Interviewer: The target is a blue (type 1) copper domain-containing protein from Nitrospirota, possibly just one domain of it, and the binder is a 122-residue nanobody.

The target sequence is: MGAPLSKVEITIHDRQHGYETVGLTMPSHDTVIVVRNQDTVTHGFASNLFKDIEVRMEGGTEVKGKRFRSFHVDPGKTMTLHFETAPSKFDPVTGVAESLRYALWCDIHPEVKGELYIIETKGEIGGG

The starting nanobody is: QVQLVETGGGLVQAGGSLRLSCAASGNTSNIYEMGWYRQAPGKQRELVAAIIPGGVTDYADSVQGRFTISRDNAKNAVYLQMNSLTPEDTAVYFCNAYLVTPGGRIKPADYWGQGTQVTVSS

Co-folded model of the target and the binder:
């Protein structure tokens, strides 16, 4: 397996700052999210981005509720999530592929939130 | 080892409101998901709403926009505000707690309250 095409870095400094997100990804793209927990408590990492897809996780622990999915990272630890993003979605009115924004949240602490963008580039960047 | 006690049920006119409350006691440290389910006579128990400690919710389509679930993590309590009630909302409402830990160190477990009757008259 080759290296991921996109890397997103998430840092959790403390509960007040939420997720600090650096990077983005694209549709139909091998993606790795690196989650660094610099806080003193365990945090969860969840998003509708992961609904109904296979995620290969290292360095964390998955929690499966009846209706909810989250990946926990312990204090001072780093977790990686490897997955492939869904194909482009097209606006039903315009027919144009859309960039999407996904909420990120902690399933434990309501104040810990962030966002991740999936950016449509029409192939001009060459899969990067 | 978790006990759930529901309060707030009763008889209400169509269009009215009720607020259900549920408190968990006992060995509550691993409660992850809490929620409300309901069962009308002759029907299967169905989800009404669920919530996790971080405040994210899931609602049945039939109650979306009319019902609001909320949670007090410190008290291990969950609440259901029910507005714009119709006779179809008549059911026994059950509180649920689902216990799970990261990595499955403790076997997942469902706990249920005894139920509280909600009756909506036309």
């Amino acid at each position: 397996m080759g290296a991921p095409l996109s890397k997103v870095e998430i840092t959790i400094h403390d509960r007040q700052h939420g997720y600090e997100t650096v990077g983005l990804t694209m549709p139909s793209h091998d993606t790795v999210i690196v989650v660094r927990n610099q806080d003193t408590v365990t945090h969860g990492f969840a998003s509708n981005l992961f609904k109904d897809i296979e995620v290969r996780m290292e360095g964390g622990t998955e929690v499966k509720g009846k209706r909810f999915r989250s990946f926990h990272v312990d204090p001072g630890k780093t977790m990686t999530l490897h997955f492939e993003t869904a194909p482009s979605k097209f606006d039903p009115v315009t027919g144009v592929a859309e960039s999407l924004r996904y909420a990120l949240w902690c399933d434990i602490h309501p104040e810990v939130k962030g966002e991740l963008y999936i950016i449509e580039t029409k192939g001009e960047i060459g899969g990067g | 080892q978790v006990q759930l006690v529901e309060t707030g049920g009763g008889l209400v006119q169509a269009g009215g409101s009720l607020r259900l409350s549920c408190a968990a006691s006992g060995n509550t440290s691993n409660i992850y998901e809490m929620g409300w389910y309901r069962q009308a006579p002759g029907k299967q128990r169905e989800l009404v709403a669920a919530i996790i400690p971080g405040g994210v919710t899931d609602y049945a389509d039939s109650v979306q926009g009319r019902f609001t679930i909320s949670r007090d993590n410190a008290k291990n309590a969950v609440y259901l505000q029910m507005n714009s009630l119709t006779p179809e909302d008549t059911a026994v409402y059950f509180c649920n707690a689902y216990l799970v830990t990261p990595g499955g160190r403790i076997k997942p477990a469902d706990y249920w309250g005894q139920g509280t009757q909600v009756t909506v008259s036309s």

Where is the site?

Designer: It spans the target's strand T61 to K64, the loop G65 to R67, the strand carrying F68 and H72, and a separate stretch from W105 to P110. All structures and binding outcomes here are computed, not measured. Numbering is sequential along each chain and follows no antibody scheme.

Interviewer: Each round makes a change to the working design, the best nanobody so far. Does N96->D weaken predicted binding?

Designer: No, predicted binding looks unaffected. In the binder's CDR3, N96 hydrogen-bonds to target K66, and aspartate turns that into a salt bridge. Binder D110 already pairs with this lysine, so a second negative charge may add little. N96 stays.

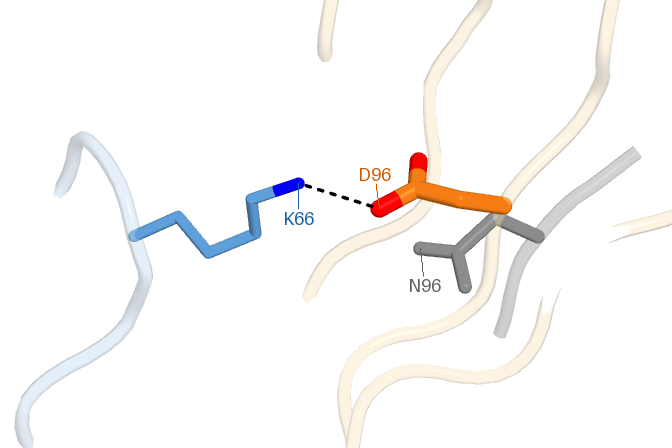
N96->D is shown by target K66, with the old side chain gray, the new one orange and the target blue. Here and below, any dashes link polar atoms that lie close in one sampled model; the discussion ignores those that don't recur across predictions.

Interviewer: Is the P102->Y variant predicted to bind less well than the working design?

Designer: Yes, much weaker binding is predicted. This CDR3 proline rests against target T61 and V63. Tyrosine keeps V63 and reaches H72 but leaves T61, which suggests that the compact proline suits this strand better. P102 stays.

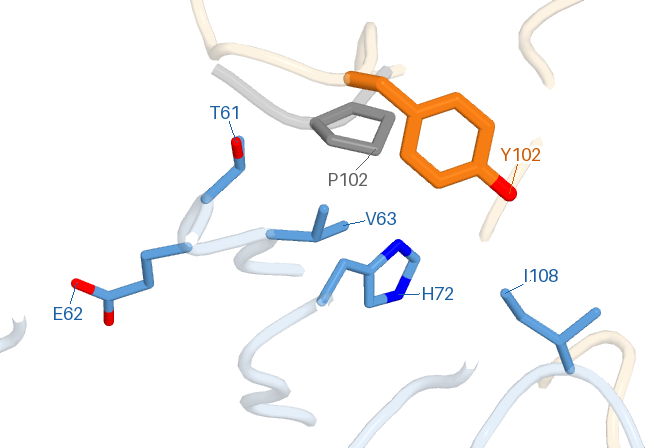
P102->Y is shown with target T61, E62, V63, H72 and I108.

Interviewer: Does E33->V push modelled affinity up or down?

Designer: Far down, by prediction, so it is dropped. E33, in CDR1, hydrogen-bonds to the backbone of target K66 and R67 and lies against K66 and F68. Valine's short side chain cannot make such bonds, though the variant has no reliable modelled pose to confirm that explanation.

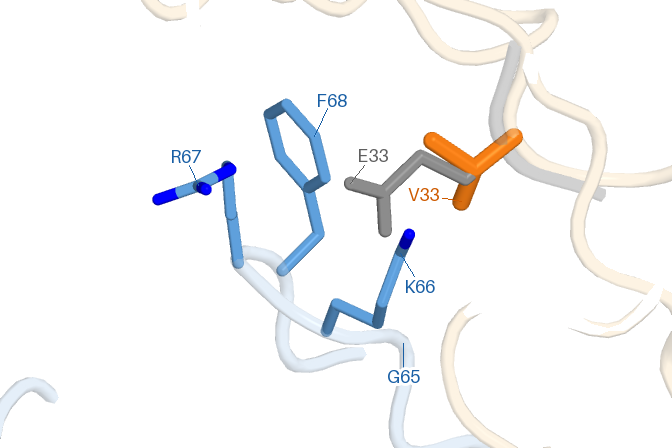
E33->V is overlaid on the earlier pose, beside target G65, K66, R67 and F68.

Interviewer: What's the likely effect of Y98->L?

Designer: A large predicted loss in binding, so Y98 remains. Its ring, in CDR3, lies against target G65 and K66. The leucine variant cannot be placed with confidence. Glycine leaves the target's backbone exposed, and a flat ring may cover that surface better than a branched chain.

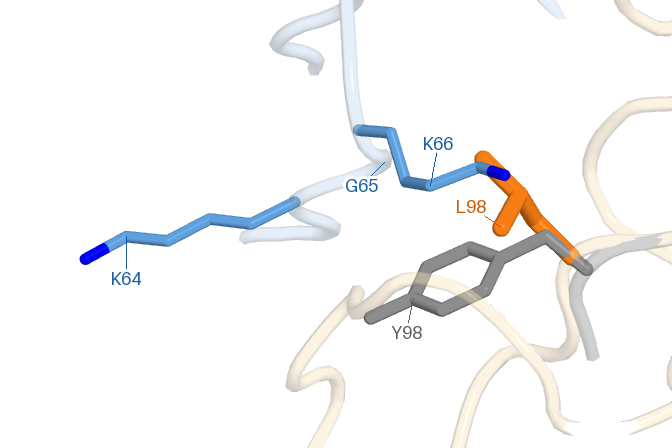
Y98->L is overlaid on the earlier pose, beside target K64, G65 and K66.

Interviewer: Does E33->D sacrifice computed binding strength?

Designer: Yes, a great deal of predicted strength is lost. Aspartate forms a salt bridge with target R67 in place of glutamate's bonds to the backbone, and the nanobody shifts. CDR3 picks up contacts, but binder Y32 loses its hydrogen bond to target D107, and binder A50 leaves target F68. Charge alone seems insufficient without glutamate's extra reach, and E33 stays.

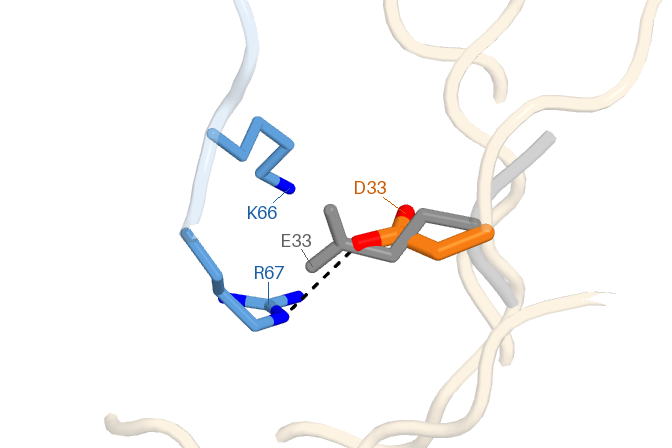
E33->D is shown by target K66 and R67, with the old binder overlaid on the new pose.

Interviewer: Does P102->I weaken modelled binding?

Designer: Yes, in the prediction it does. Isoleucine touches target H72 but gives up both of proline's partners, T61 and V63. The binder's framework Y37 also loses a hydrogen bond to target R67. Being hydrophobic is apparently not enough here, and proline is retained.

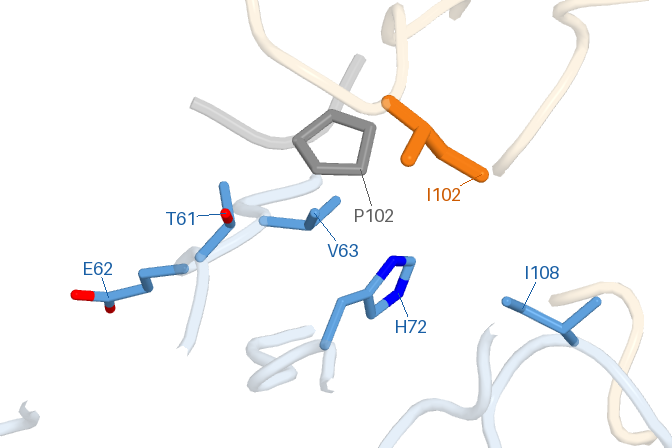
P102->I is shown with target T61, E62, V63, H72 and I108.

Interviewer: Would one expect the V100->D variant to bind less well than the working design?

Designer: Yes, far weaker binding is predicted, and the change is set aside. V100, in CDR3, only grazes target V63 and K64, and with aspartate no trustworthy pose emerges. The sparse contacts don't explain so large a loss, although shielding a charge from water beside V63 could be costly.

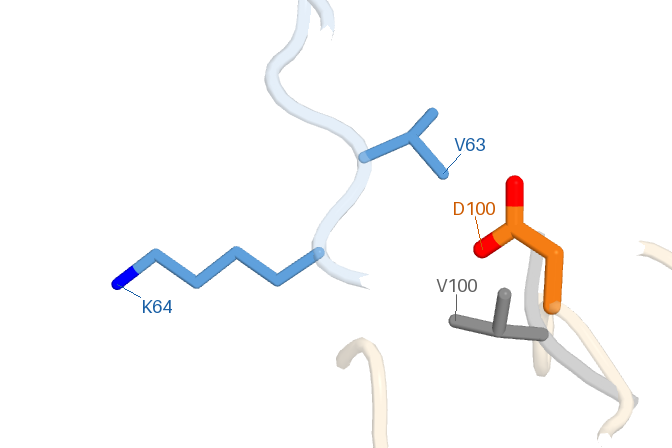
V100->D is overlaid on the earlier pose, beside target V63 and K64.

Interviewer: In your opinion, does I52->K move computed affinity up or down?

Designer: Predicted affinity goes sharply down. I52, in CDR2, sits against target F68 and D107. Lysine could in principle pair with D107, but the variant finds no convincing placement. I infer that the phenylalanine ring needs a hydrophobic neighbour. I52 stays.

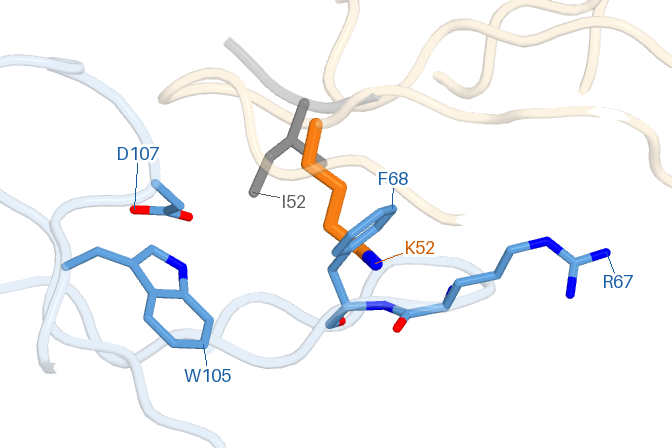
I52->K is overlaid on the earlier pose, beside target R67, F68, W105 and D107.

Interviewer: What is V100->Y likely to do?

Designer: It is predicted to reduce binding. Where valine makes only glancing contact, tyrosine presses on target V63 and hydrogen-bonds to the backbone of K64. However, binder E33 loses its bond to the backbone of target R67, and binder P102 leaves target T61. The bulk may unsettle more than it adds, and valine stays.

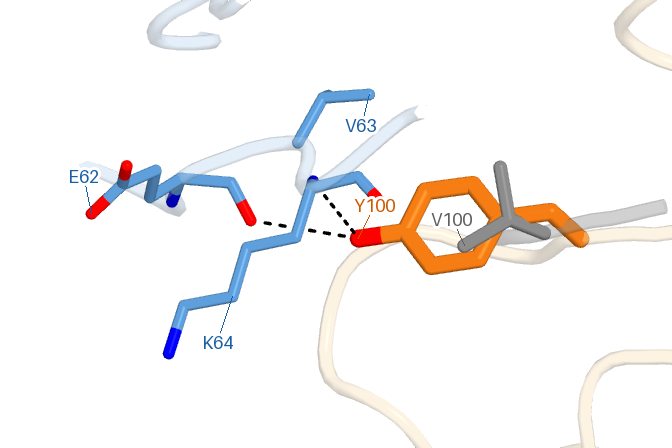
V100->Y is shown with target E62, V63 and K64.

Interviewer: Does V56->W cost any predicted binding strength?

Designer: No, modelled strength is preserved. V56, in CDR2, touches target F68 and W105. Tryptophan keeps both and extends to target A46, S47 and N48. There appears to be room for a large ring, but the contacts don't explain why the wider footprint brings no gain. The working design keeps valine.

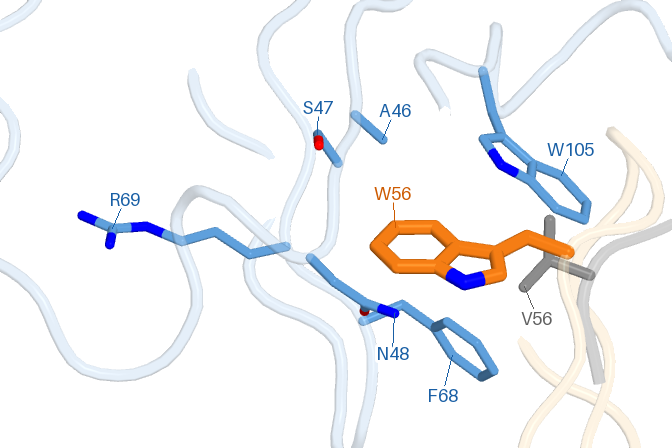
V56->W is shown with target A46, S47, N48, F68, R69 and W105.

Interviewer: Is E33->M expected to weaken binding?

Designer: Yes, predicted binding falls steeply, and no dependable pose is found. Methionine has the length that valine and aspartate lack, but no carboxylate to bond with the target's backbone at K66 and R67. Together, these variants suggest that both reach and chemistry matter. E33 is retained.

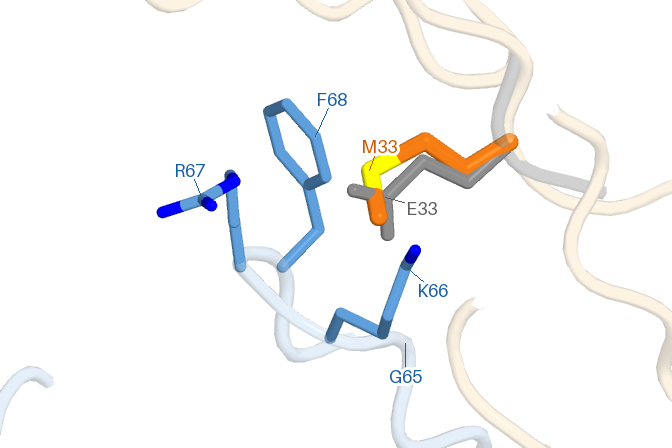
E33->M is overlaid on the earlier pose, beside target G65, K66, R67 and F68.

Interviewer: Would the D58->G variant be expected to bind less well?

Designer: Yes, weaker binding is predicted. D58, in CDR2, lies against target R67 and forms a salt bridge with it, whereas glycine merely brushes F68. Binder E33 also loses its packing against target K66 and its bond to the R67 backbone. The charge pair may help hold this loop in place, and D58 stays.

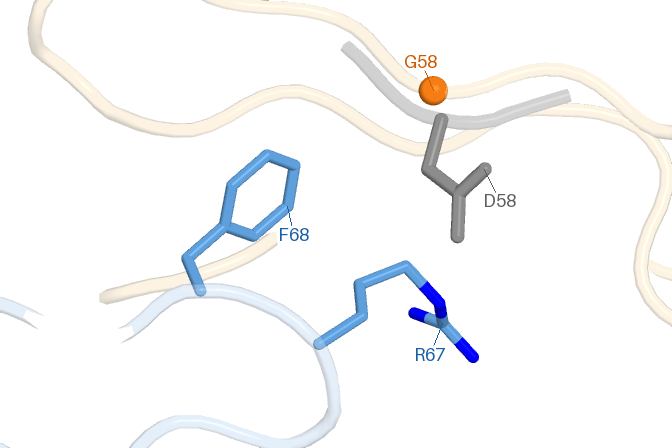
D58->G is shown with target R67 and F68.

Interviewer: Which way does A50->F push predicted affinity?

Designer: Down a long way, as computed. A50, in CDR2, touches target F68, while phenylalanine leans on R67 instead. Binder E33 and V56 both stop packing against target F68, although binder Y32 now meets it and E33 bonds to its backbone. The large ring probably crowds this patch, and it is not adopted.

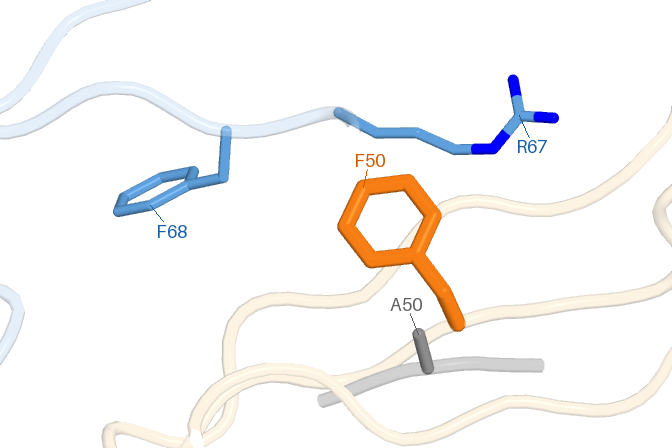
A50->F is shown with target R67 and F68.

Interviewer: What's the likely effect of Y98->H?

Designer: Likely no real change in predicted binding. Histidine keeps tyrosine's contact with target K66 but not G65. Set beside the leucine result, that suggests a flat ring is what counts. Binder E33 also loses its bonds to the target's backbone without an evident penalty, so those bonds may not fully explain glutamate's importance. Y98 stays.

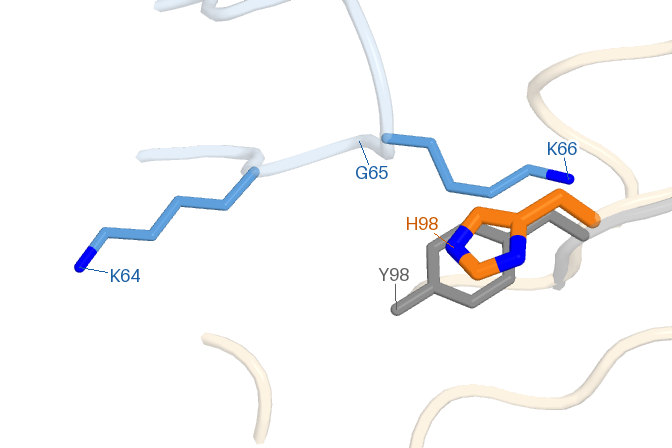
Y98->H is shown with target K64, G65 and K66.

Interviewer: Does A50->V sacrifice modelled binding strength?

Designer: No, predicted strength improves. Valine keeps alanine's contact with target F68 and adds R67. Binder E33 gains contact with target G65 and a bond to the F68 backbone, while binder D58 moves its packing from target R67 to F68. Valine seems to fill space that alanine leaves empty and phenylalanine overfills. V50 joins the working design.

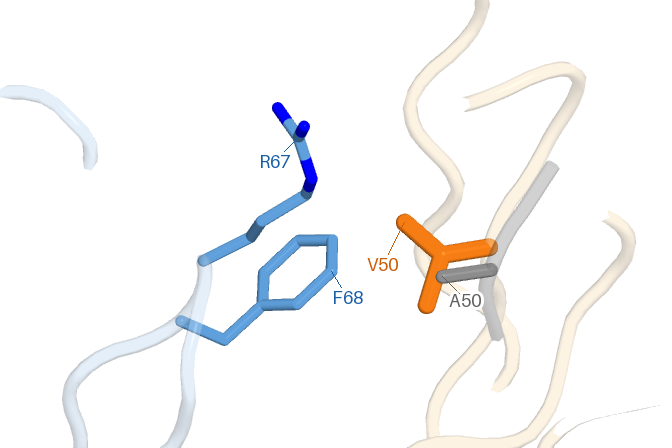
A50->V is shown with target R67 and F68.

Interviewer: With V50 in place, does G54->S weaken computed binding?

Designer: No, it is predicted to strengthen it. G54, in CDR2, makes a backbone-to-backbone hydrogen bond with target D107. Serine preserves that, bonds through its hydroxyl to the backbone of target C106 and D107, and nestles against D107, I108, H109 and P110. A small polar group appears well suited to this loop's exposed backbone. S54 is carried forward.

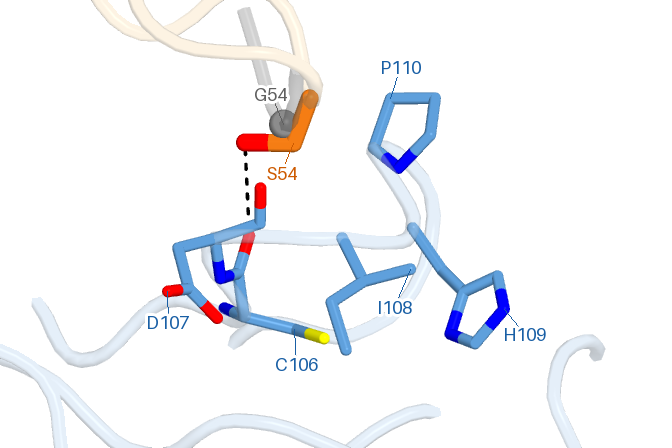
G54->S is shown with target C106, D107, I108, H109 and P110.

Interviewer: Would one expect P102->F to bind less well than that working design?

Designer: Yes, much weaker binding is predicted. Like tyrosine, phenylalanine meets target V63 and H72 but leaves T61. The backbone hydrogen bond between binder G103 and target E62 also disappears. Every replacement tried here trades T61 for H72, so proline probably helps through its close fit, and perhaps by setting the shape of CDR3. It stays.

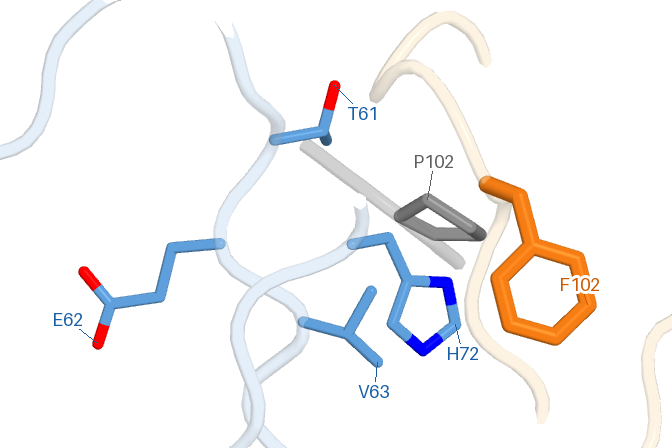
P102->F is shown with target T61, E62, V63 and H72.

Interviewer: Which design comes out best overall?

Designer: The one carrying A50->V and G54->S, both in CDR2. It is predicted to bind better than the starting nanobody, with moderate confidence in the modelled interface.

Its sequence is: QVQLVETGGGLVQAGGSLRLSCAASGNTSNIYEMGWYRQAPGKQRELVAVIIPSGVTDYADSVQGRFTISRDNAKNAVYLQMNSLTPEDTAVYFCNAYLVTPGGRIKPADYWGQGTQVTVSS

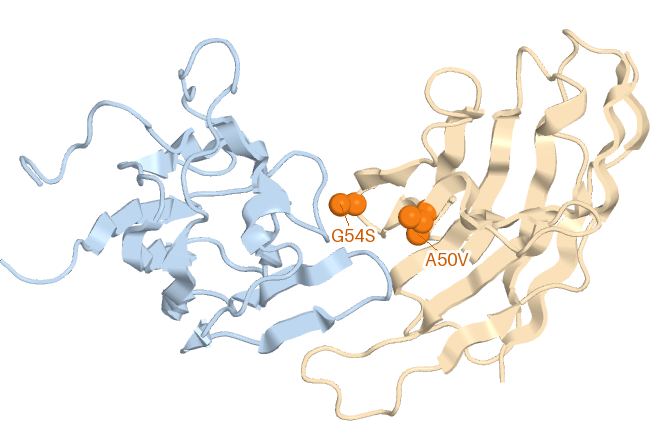
The whole final complex is shown with the target pale blue, the binder pale orange and the side chains from A50->V and G54->S as orange spheres.

Interviewer: What does this target want from a binder?

Designer: Around the target's G65 to F68, the predictions favor a binder with glutamate at 33 reaching the backbone, a flat ring at 98 against K66, and aspartate at 58 paired with R67. Beside target F68, they favor modest hydrophobic side chains, valine at binder position 50 and isoleucine at 52, while 56 accepts valine or tryptophan. On either flank, they favor serine at 54 for the target's C106 to P110 loop and proline at 102 for its T61 to V63 strand.

They disfavor shortening or neutralizing the binder's E33, removing the side chain of D58, putting leucine at 98, adding lysine at 52 or aspartate at 100, and placing bulky rings at 50, 100 or 102. Extra contact does not reliably improve predicted binding. The modelled gains come from small additions that fit the available space and keep the position's existing contacts.